User: The target is an AcrR family transcriptional regulator from Nocardioides: MARPREISVTAVRDAALDVFREHGYERTSMHDLAEHTGAGNGSIYAAFGSKRGLFLAALEAYCGARITLTSEAMAGEDGAREAVRRYLRSIADDCTADPRRLGCLMVRSLAELADRDPEVVGICRRTLDAMEERIAARIGTGTGAGTLAHEILLFSQALIQAGATATSRRELRDSADAYVDRLALA
The starting design is an 87-residue minibinder: RSFLERLLSDDDAYRSLLKLLFAAFLLFNRFADNFRRNDSDSDDGDDDDDDDDDDVNSFSRDFWRLFLRLVTALADYHAAVQRRRRR

The predicted pose of the binder on its target:
């Protein structure tokens, strides 16, 4: 009997995501991907078309998860300051949960590929815009809500990079709290 | 009125500053990625510790800590300017 559900497209994509987060696009081989995902090269090509196809699927999934995390943090009934605090604390916790400290695939992909892959840039831009929009909507309709959301987004990305370079969870959470306390929120 | 106070009170000017900081953020990440690629070597299997890598990682850690403080200081100034405008 064939093994029709040994490797799902989603499982392969998610396993590959970790490889790309750890090594980047260029330094990841098809051999590395096959070994880590448990899928043969033929299966990967059939489902994704190429290493680049698998990478873009992984990047889209990663970016979607970032938008979901943002939406979930903003969904509460508390005030905007508390929502932003929850958001930034969730980021501090998430980026330090895995001891490998892999950082943000979106930022790593921009750093590696922005000058030569417009599709990567497009995915990342749309993702940043989507996260900013959710933050701005939570802050409200006042003048400067979009600008403040942009500032919060910048801070959130810097938190992730500080976590990726070994800043402790406690220090990241303290930094987030100190920042949020300074914000001009109602 | 100082240049900085004018910059922080004008929403479009402040947003432009933040876009420049995002660009600087991405640029530094590109440099950090280049250090990892240059250190890597196409040659596999040699994962020996590398004192130069430890120095670069420490510098990156200090840079990001400082970057967080910078954004926090800007937020503090921005909030102060906004409170004066509300009065």
Where do they meet?

Model: Binder helices 2 and 3 lie against a mostly helical site, with target L154, F155 and A158 in the middle and charged residues around the rim. All structures and binding outcomes here are predictions, untested by experiment. Each step mutates the reference, meaning the best design so far.

User: What do R61→I and D76→T do?

Model: On helix 3, R61 grazes target T165, A166 and T167, while D76 forms a salt bridge with target R182. The pair is predicted to be harmless, and the reference stays. I61 rests on T165 and T76 on R182, so the salt bridge seems dispensable.

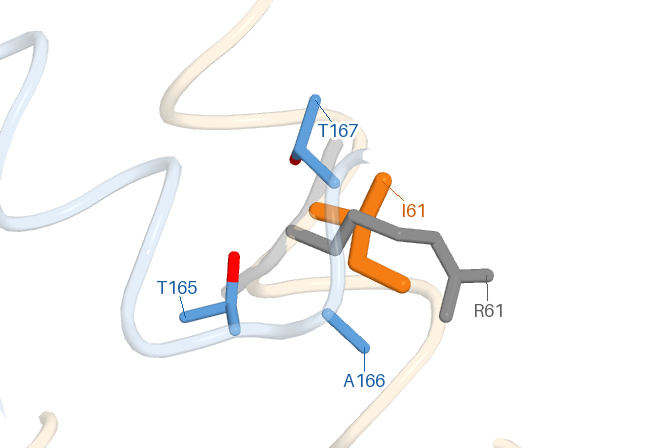
R61→I beside target T165, A166 and T167, with the old side chain gray, the new one orange and target residues blue. The close-ups each come from a single predicted structure, whose polar contacts are dashed; the discussion ignores those that don't recur across predictions.

User: How about L21→V and S40→W?

Model: On helix 2, L21 leans on target L154 and S40 hardly reaches target R27. Computed binding goes down sharply, so neither is kept. V21 still meets L154 and W40 stays marginal, but binder F22 shifts from target H150 and L153 to L128, and binder F67 loses L154. Valine, shorter and less suited to helices, may unsettle the central packing, though W40 could contribute.

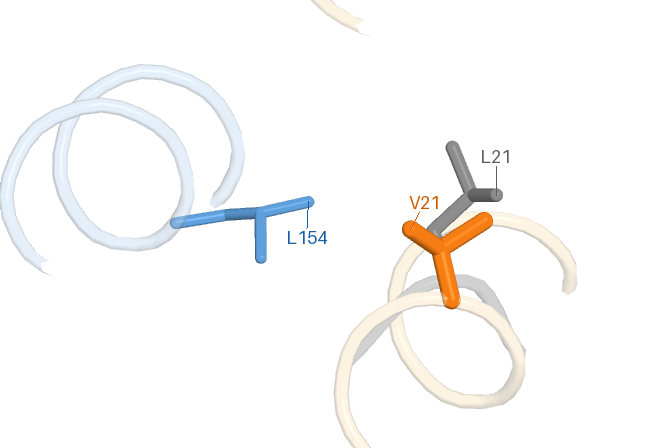
L21→V next to target L154.

User: And W64→Y with A79→T?

Model: On helix 3, W64 covers target Q161, A162 and T165, while A79 just brushes target R182 and A184. Computed binding goes up, making this the reference. Y64 keeps the same partners, and T79 hydrogen-bonds to the backbone of R182 and A184. Its hydroxyl plausibly anchors the end of the helix, although this step cannot separate the two mutations.

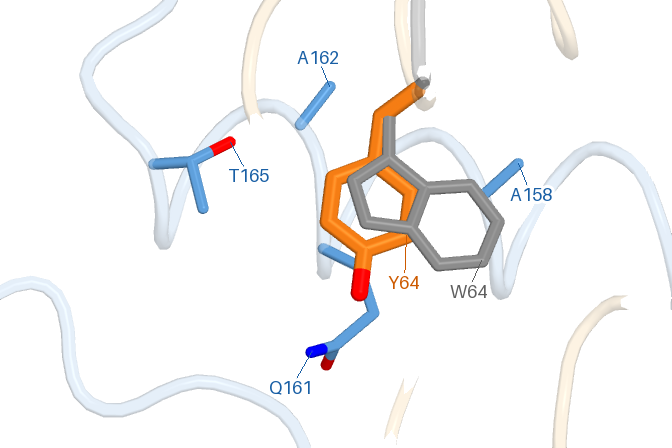
W64→Y among target A158, Q161, A162 and T165.

User: What happens with D33→I and R37→A?

Model: On helix 2, D33 pairs with the charge of target R108, and R37 lies against the like-charged target R27. Computed binding holds level, leaving the reference in place. I33 contacts R108, and A37 scarcely reaches R27. Relieved repulsion may offset the lost salt bridge, or neither may matter much.

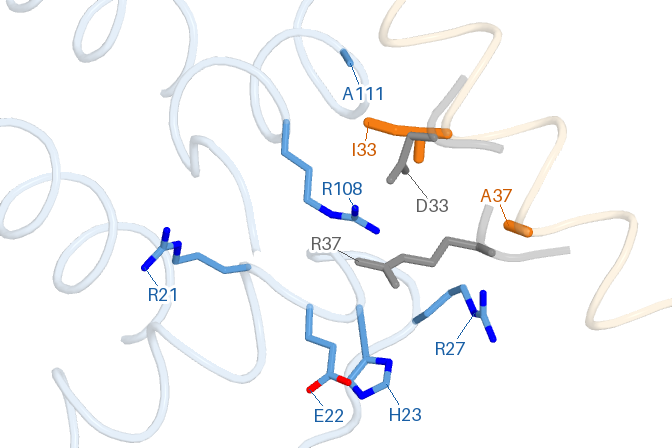
D33→I and R37→A near target R27, R108 and A111.

User: What about L18→H and F22→Y?

Model: On helix 2, L18 touches target E151, and F22 sits among target L128, H150, L154 and Q157. The pair is predicted to impair binding and is dropped. H18 hydrogen-bonds to E151, while Y22 leaves H150 and L128, reaches target L110 and hydrogen-bonds to Q157. The new bonds may not repay the cost of taking polar groups out of water.

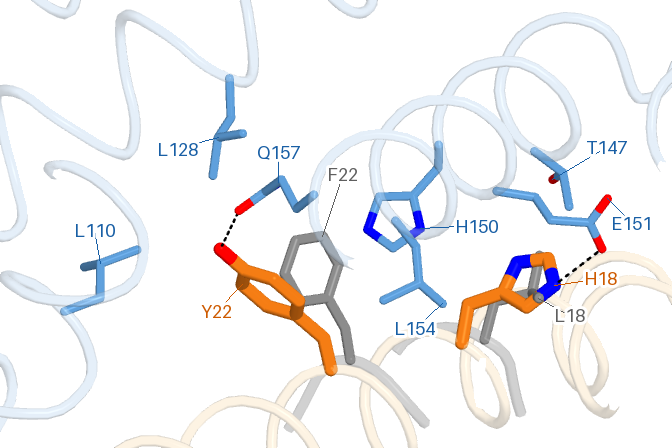
L18→H and F22→Y with target L110, H150, E151 and Q157.

User: How do R15→Y and R61→S fare?

Model: R15, on helix 2, forms a salt bridge with target E132, bonds to the G146 backbone and touches T147 and H150. Binder R61 rests on target T165. These mutations are predicted to be harmless, and the reference stands. Y15 retains T147 and H150, and S61 adds a hydrogen bond to target T167. Neither arginine appears essential.

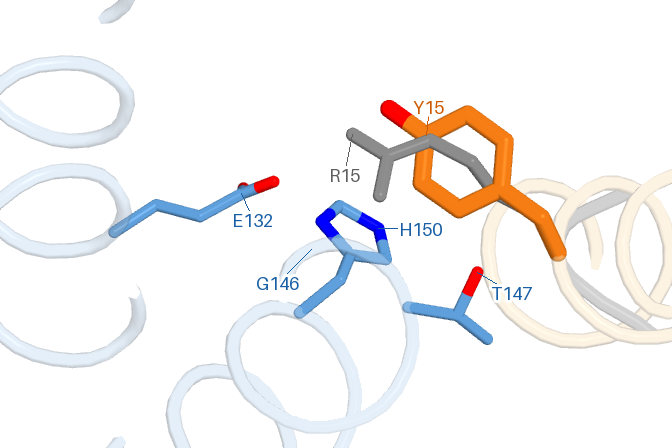
R15→Y beside target E132, G146, T147 and H150.

User: What comes of K19→P and L68→Q?

Model: K19, on helix 2, skims target H150, while L68, on helix 3, nestles against target F155, A158 and L159. Computed binding goes down steeply, and both are discarded. The binder cannot be placed reliably, so its new contacts are unknown. Proline may break the helix, and glutamine would bring a polar amide into a greasy patch; either could be responsible.

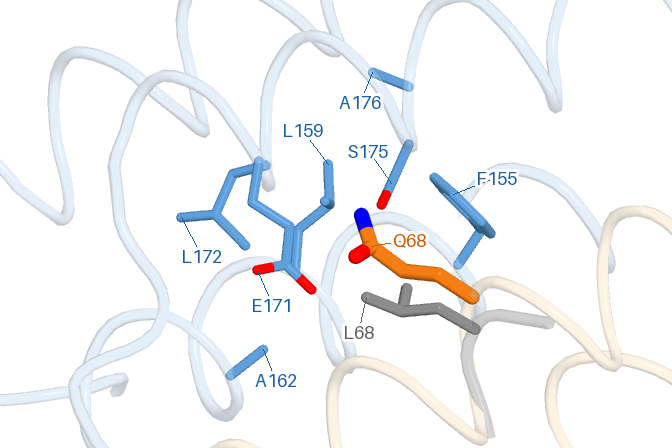
L68→Q overlaid on the reference pose, near target F155, L159 and A162.

User: And L68→I with D76→H?

Model: L68 occupies that same patch, and D76 has its salt bridge to target R182. Computed binding is essentially unchanged, so the reference remains. I68 keeps target F155, A158 and L159, and H76 hydrogen-bonds to R182. The patch apparently accepts another hydrophobic shape.

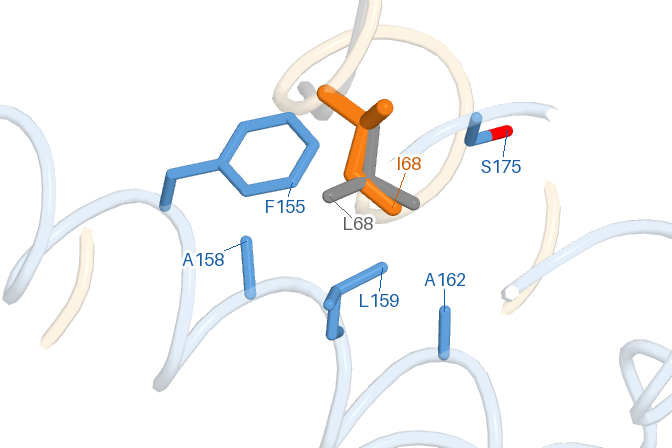
L68→I against target F155, A158 and L159.

User: What do Y14→I and A75→K do?

Model: Y14, on helix 2, lies on target T147 and hydrogen-bonds to E151. A75, on helix 3, sits against target Y179. The pair is predicted to be very harmful and is not kept. No dependable bound arrangement emerges. Losing the tyrosine's bond, or crowding a long lysine into an alanine's space, could explain it.

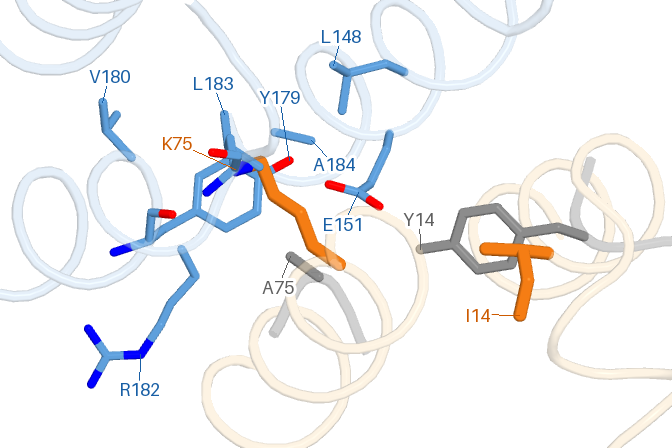
Y14→I and A75→K overlaid on the reference pose, near target L148, E151 and Y179.

User: How about F22→D and H78→R?

Model: F22 touches target L128, H150, L154 and Q157, while H78, on helix 3, has no lasting partner. The pair is predicted to improve binding and becomes the reference. D22 hydrogen-bonds to H150, and R78 also lacks a steady contact. Binder D11 and L18 gain packing against target T147, while binder F25 and L26 leave target V107. A short polar residue may let helix 2 settle differently, though an indirect effect of R78 remains possible.

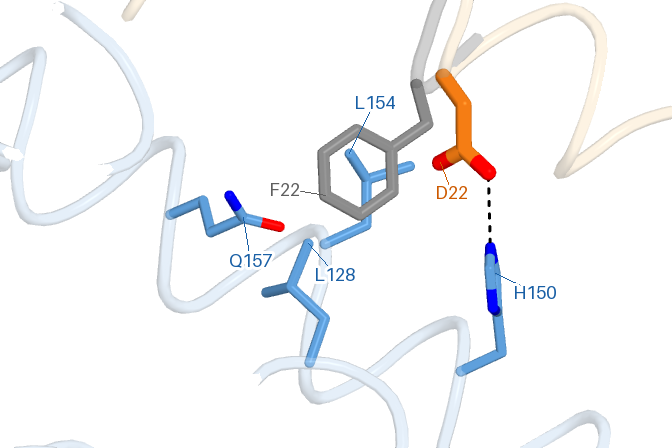
F22→D among target L128, H150, L154 and Q157.

User: What happens with T72→L and D76→W?

Model: On helix 3, T72 contacts target Y179 and D76 contacts target R182. Computed binding stays about level, and neither is adopted. L72 extends to target A178 and R182 as well, and W76 lies on R182. Extra bulk at this rim seems to add little.

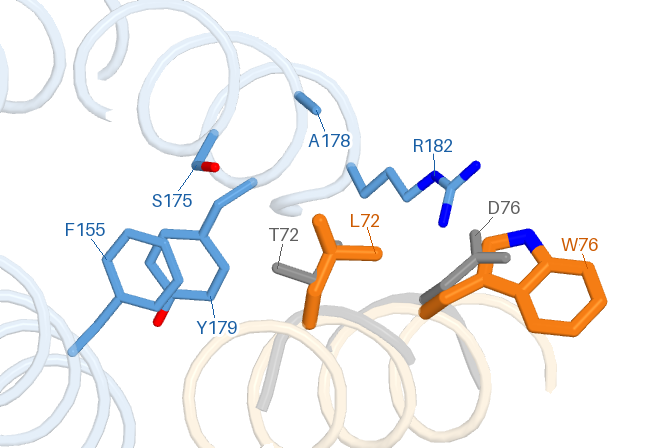
T72→L and D76→W near target A178, Y179 and R182.

User: And Y64→F with L68→M?

Model: Y64 covers target Q161, A162 and T165, and L68 meets target F155, A158 and L159. Together the mutations are predicted to be harmless, with the reference unchanged. Both replacements keep those partners, and M68 also reaches target S175. The hydroxyl at binder position 64 thus looks unnecessary.

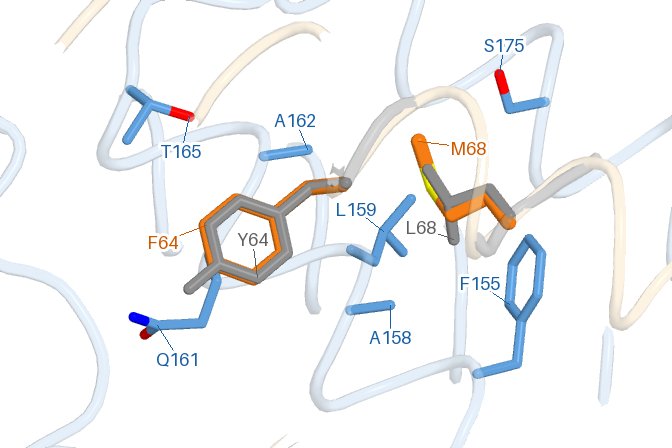
Y64→F and L68→M with target F155, L159, Q161, T165 and S175.

User: What about F25→L and R78→F?

Model: F25, on helix 2, spans target L154, Q157, A158 and Q161, whereas R78 has no stable contact. Computed binding goes down, so the reference is retained. L25 holds only L154 and Q157, and F78 finds no steady partner. Reduced coverage of the central target helix is the likelier cause, though the lost charge at 78 might matter.

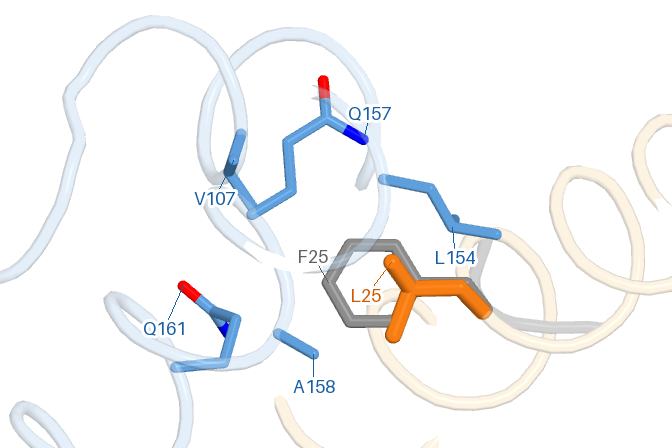
F25→L beside target L154, Q157, A158 and Q161.

User: How do L21→W and D22→Y fare?

Model: In this reference, L21 only grazes target L154, and D22 hydrogen-bonds to target H150. The combination is predicted to be harmful and is set aside. W21 gains no contact, while Y22 trades H150 for target L110, L154 and Q157, and binder F25 loses L154. Tyrosine again abandons H150, suggesting a poor fit, but each time another mutation accompanies it.

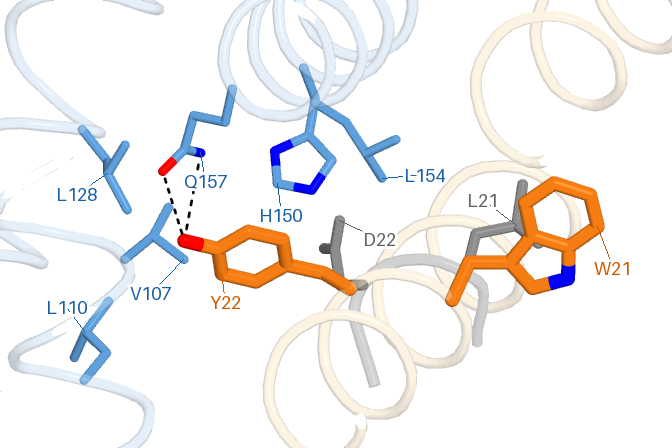
L21→W and D22→Y near target L110, H150, L154 and Q157.

User: What do D22→T and R30→I do?

Model: D22 bonds to target H150, while R30, further along helix 2, touches target A111 and forms a salt bridge with D115. Computed binding hardly moves, and the reference stays. T22 preserves the hydrogen bond, and I30 keeps A111 without the salt bridge. Position 22 may depend more on reaching H150 than on carrying a charge.

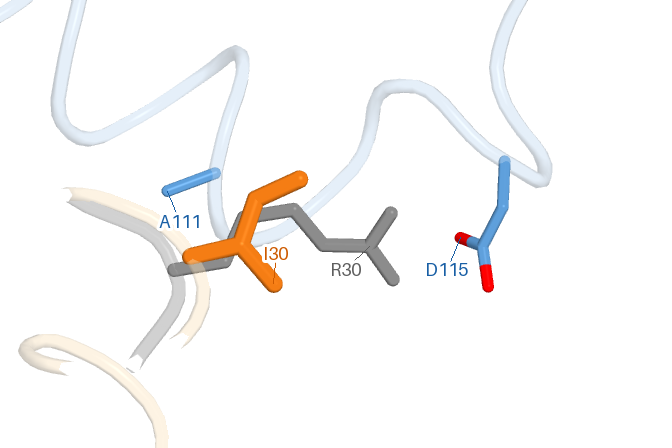
R30→I beside target A111 and D115.

User: Which design is best overall?

Model: It carries F22→D, W64→Y, H78→R and A79→T, and its predicted binding is far better than the starting design's: RSFLERLLSDDDAYRSLLKLLDAAFLLFNRFADNFRRNDSDSDDGDDDDDDDDDDVNSFSRDFYRLFLRLVTALADYRTAVQRRRRR

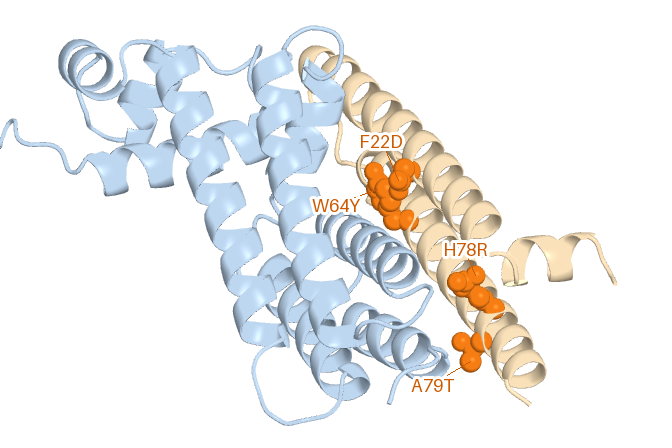
The final complex, with the target pale blue, the binder pale orange and side chains that differ from the start as orange spheres.

User: What does this target want from a binder?

Model: The predictions favor a hydrophobic center flanked by hydrogen bonds, although paired mutations make each position's role an inference. In the center, they favor binder F25 across target L154 to Q161, an aromatic ring at binder 64, and leucine, isoleucine or methionine at binder 68 against target F155 and L159.

Around it, they favor binder Y14 bonding to target E151, a short polar residue at binder 22 for target H150, and binder T79 for the target backbone at R182 and A184. Leucines at binder 18 and 21 and a small residue at 75 seem worth keeping, while the rim salt bridges from binder 15, 30, 33 and 76 appear replaceable.

The predictions argue against proline within helix 2, tyrosine at 22, a smaller side chain at 25, a polar one at 68 and a long, charged one at 75.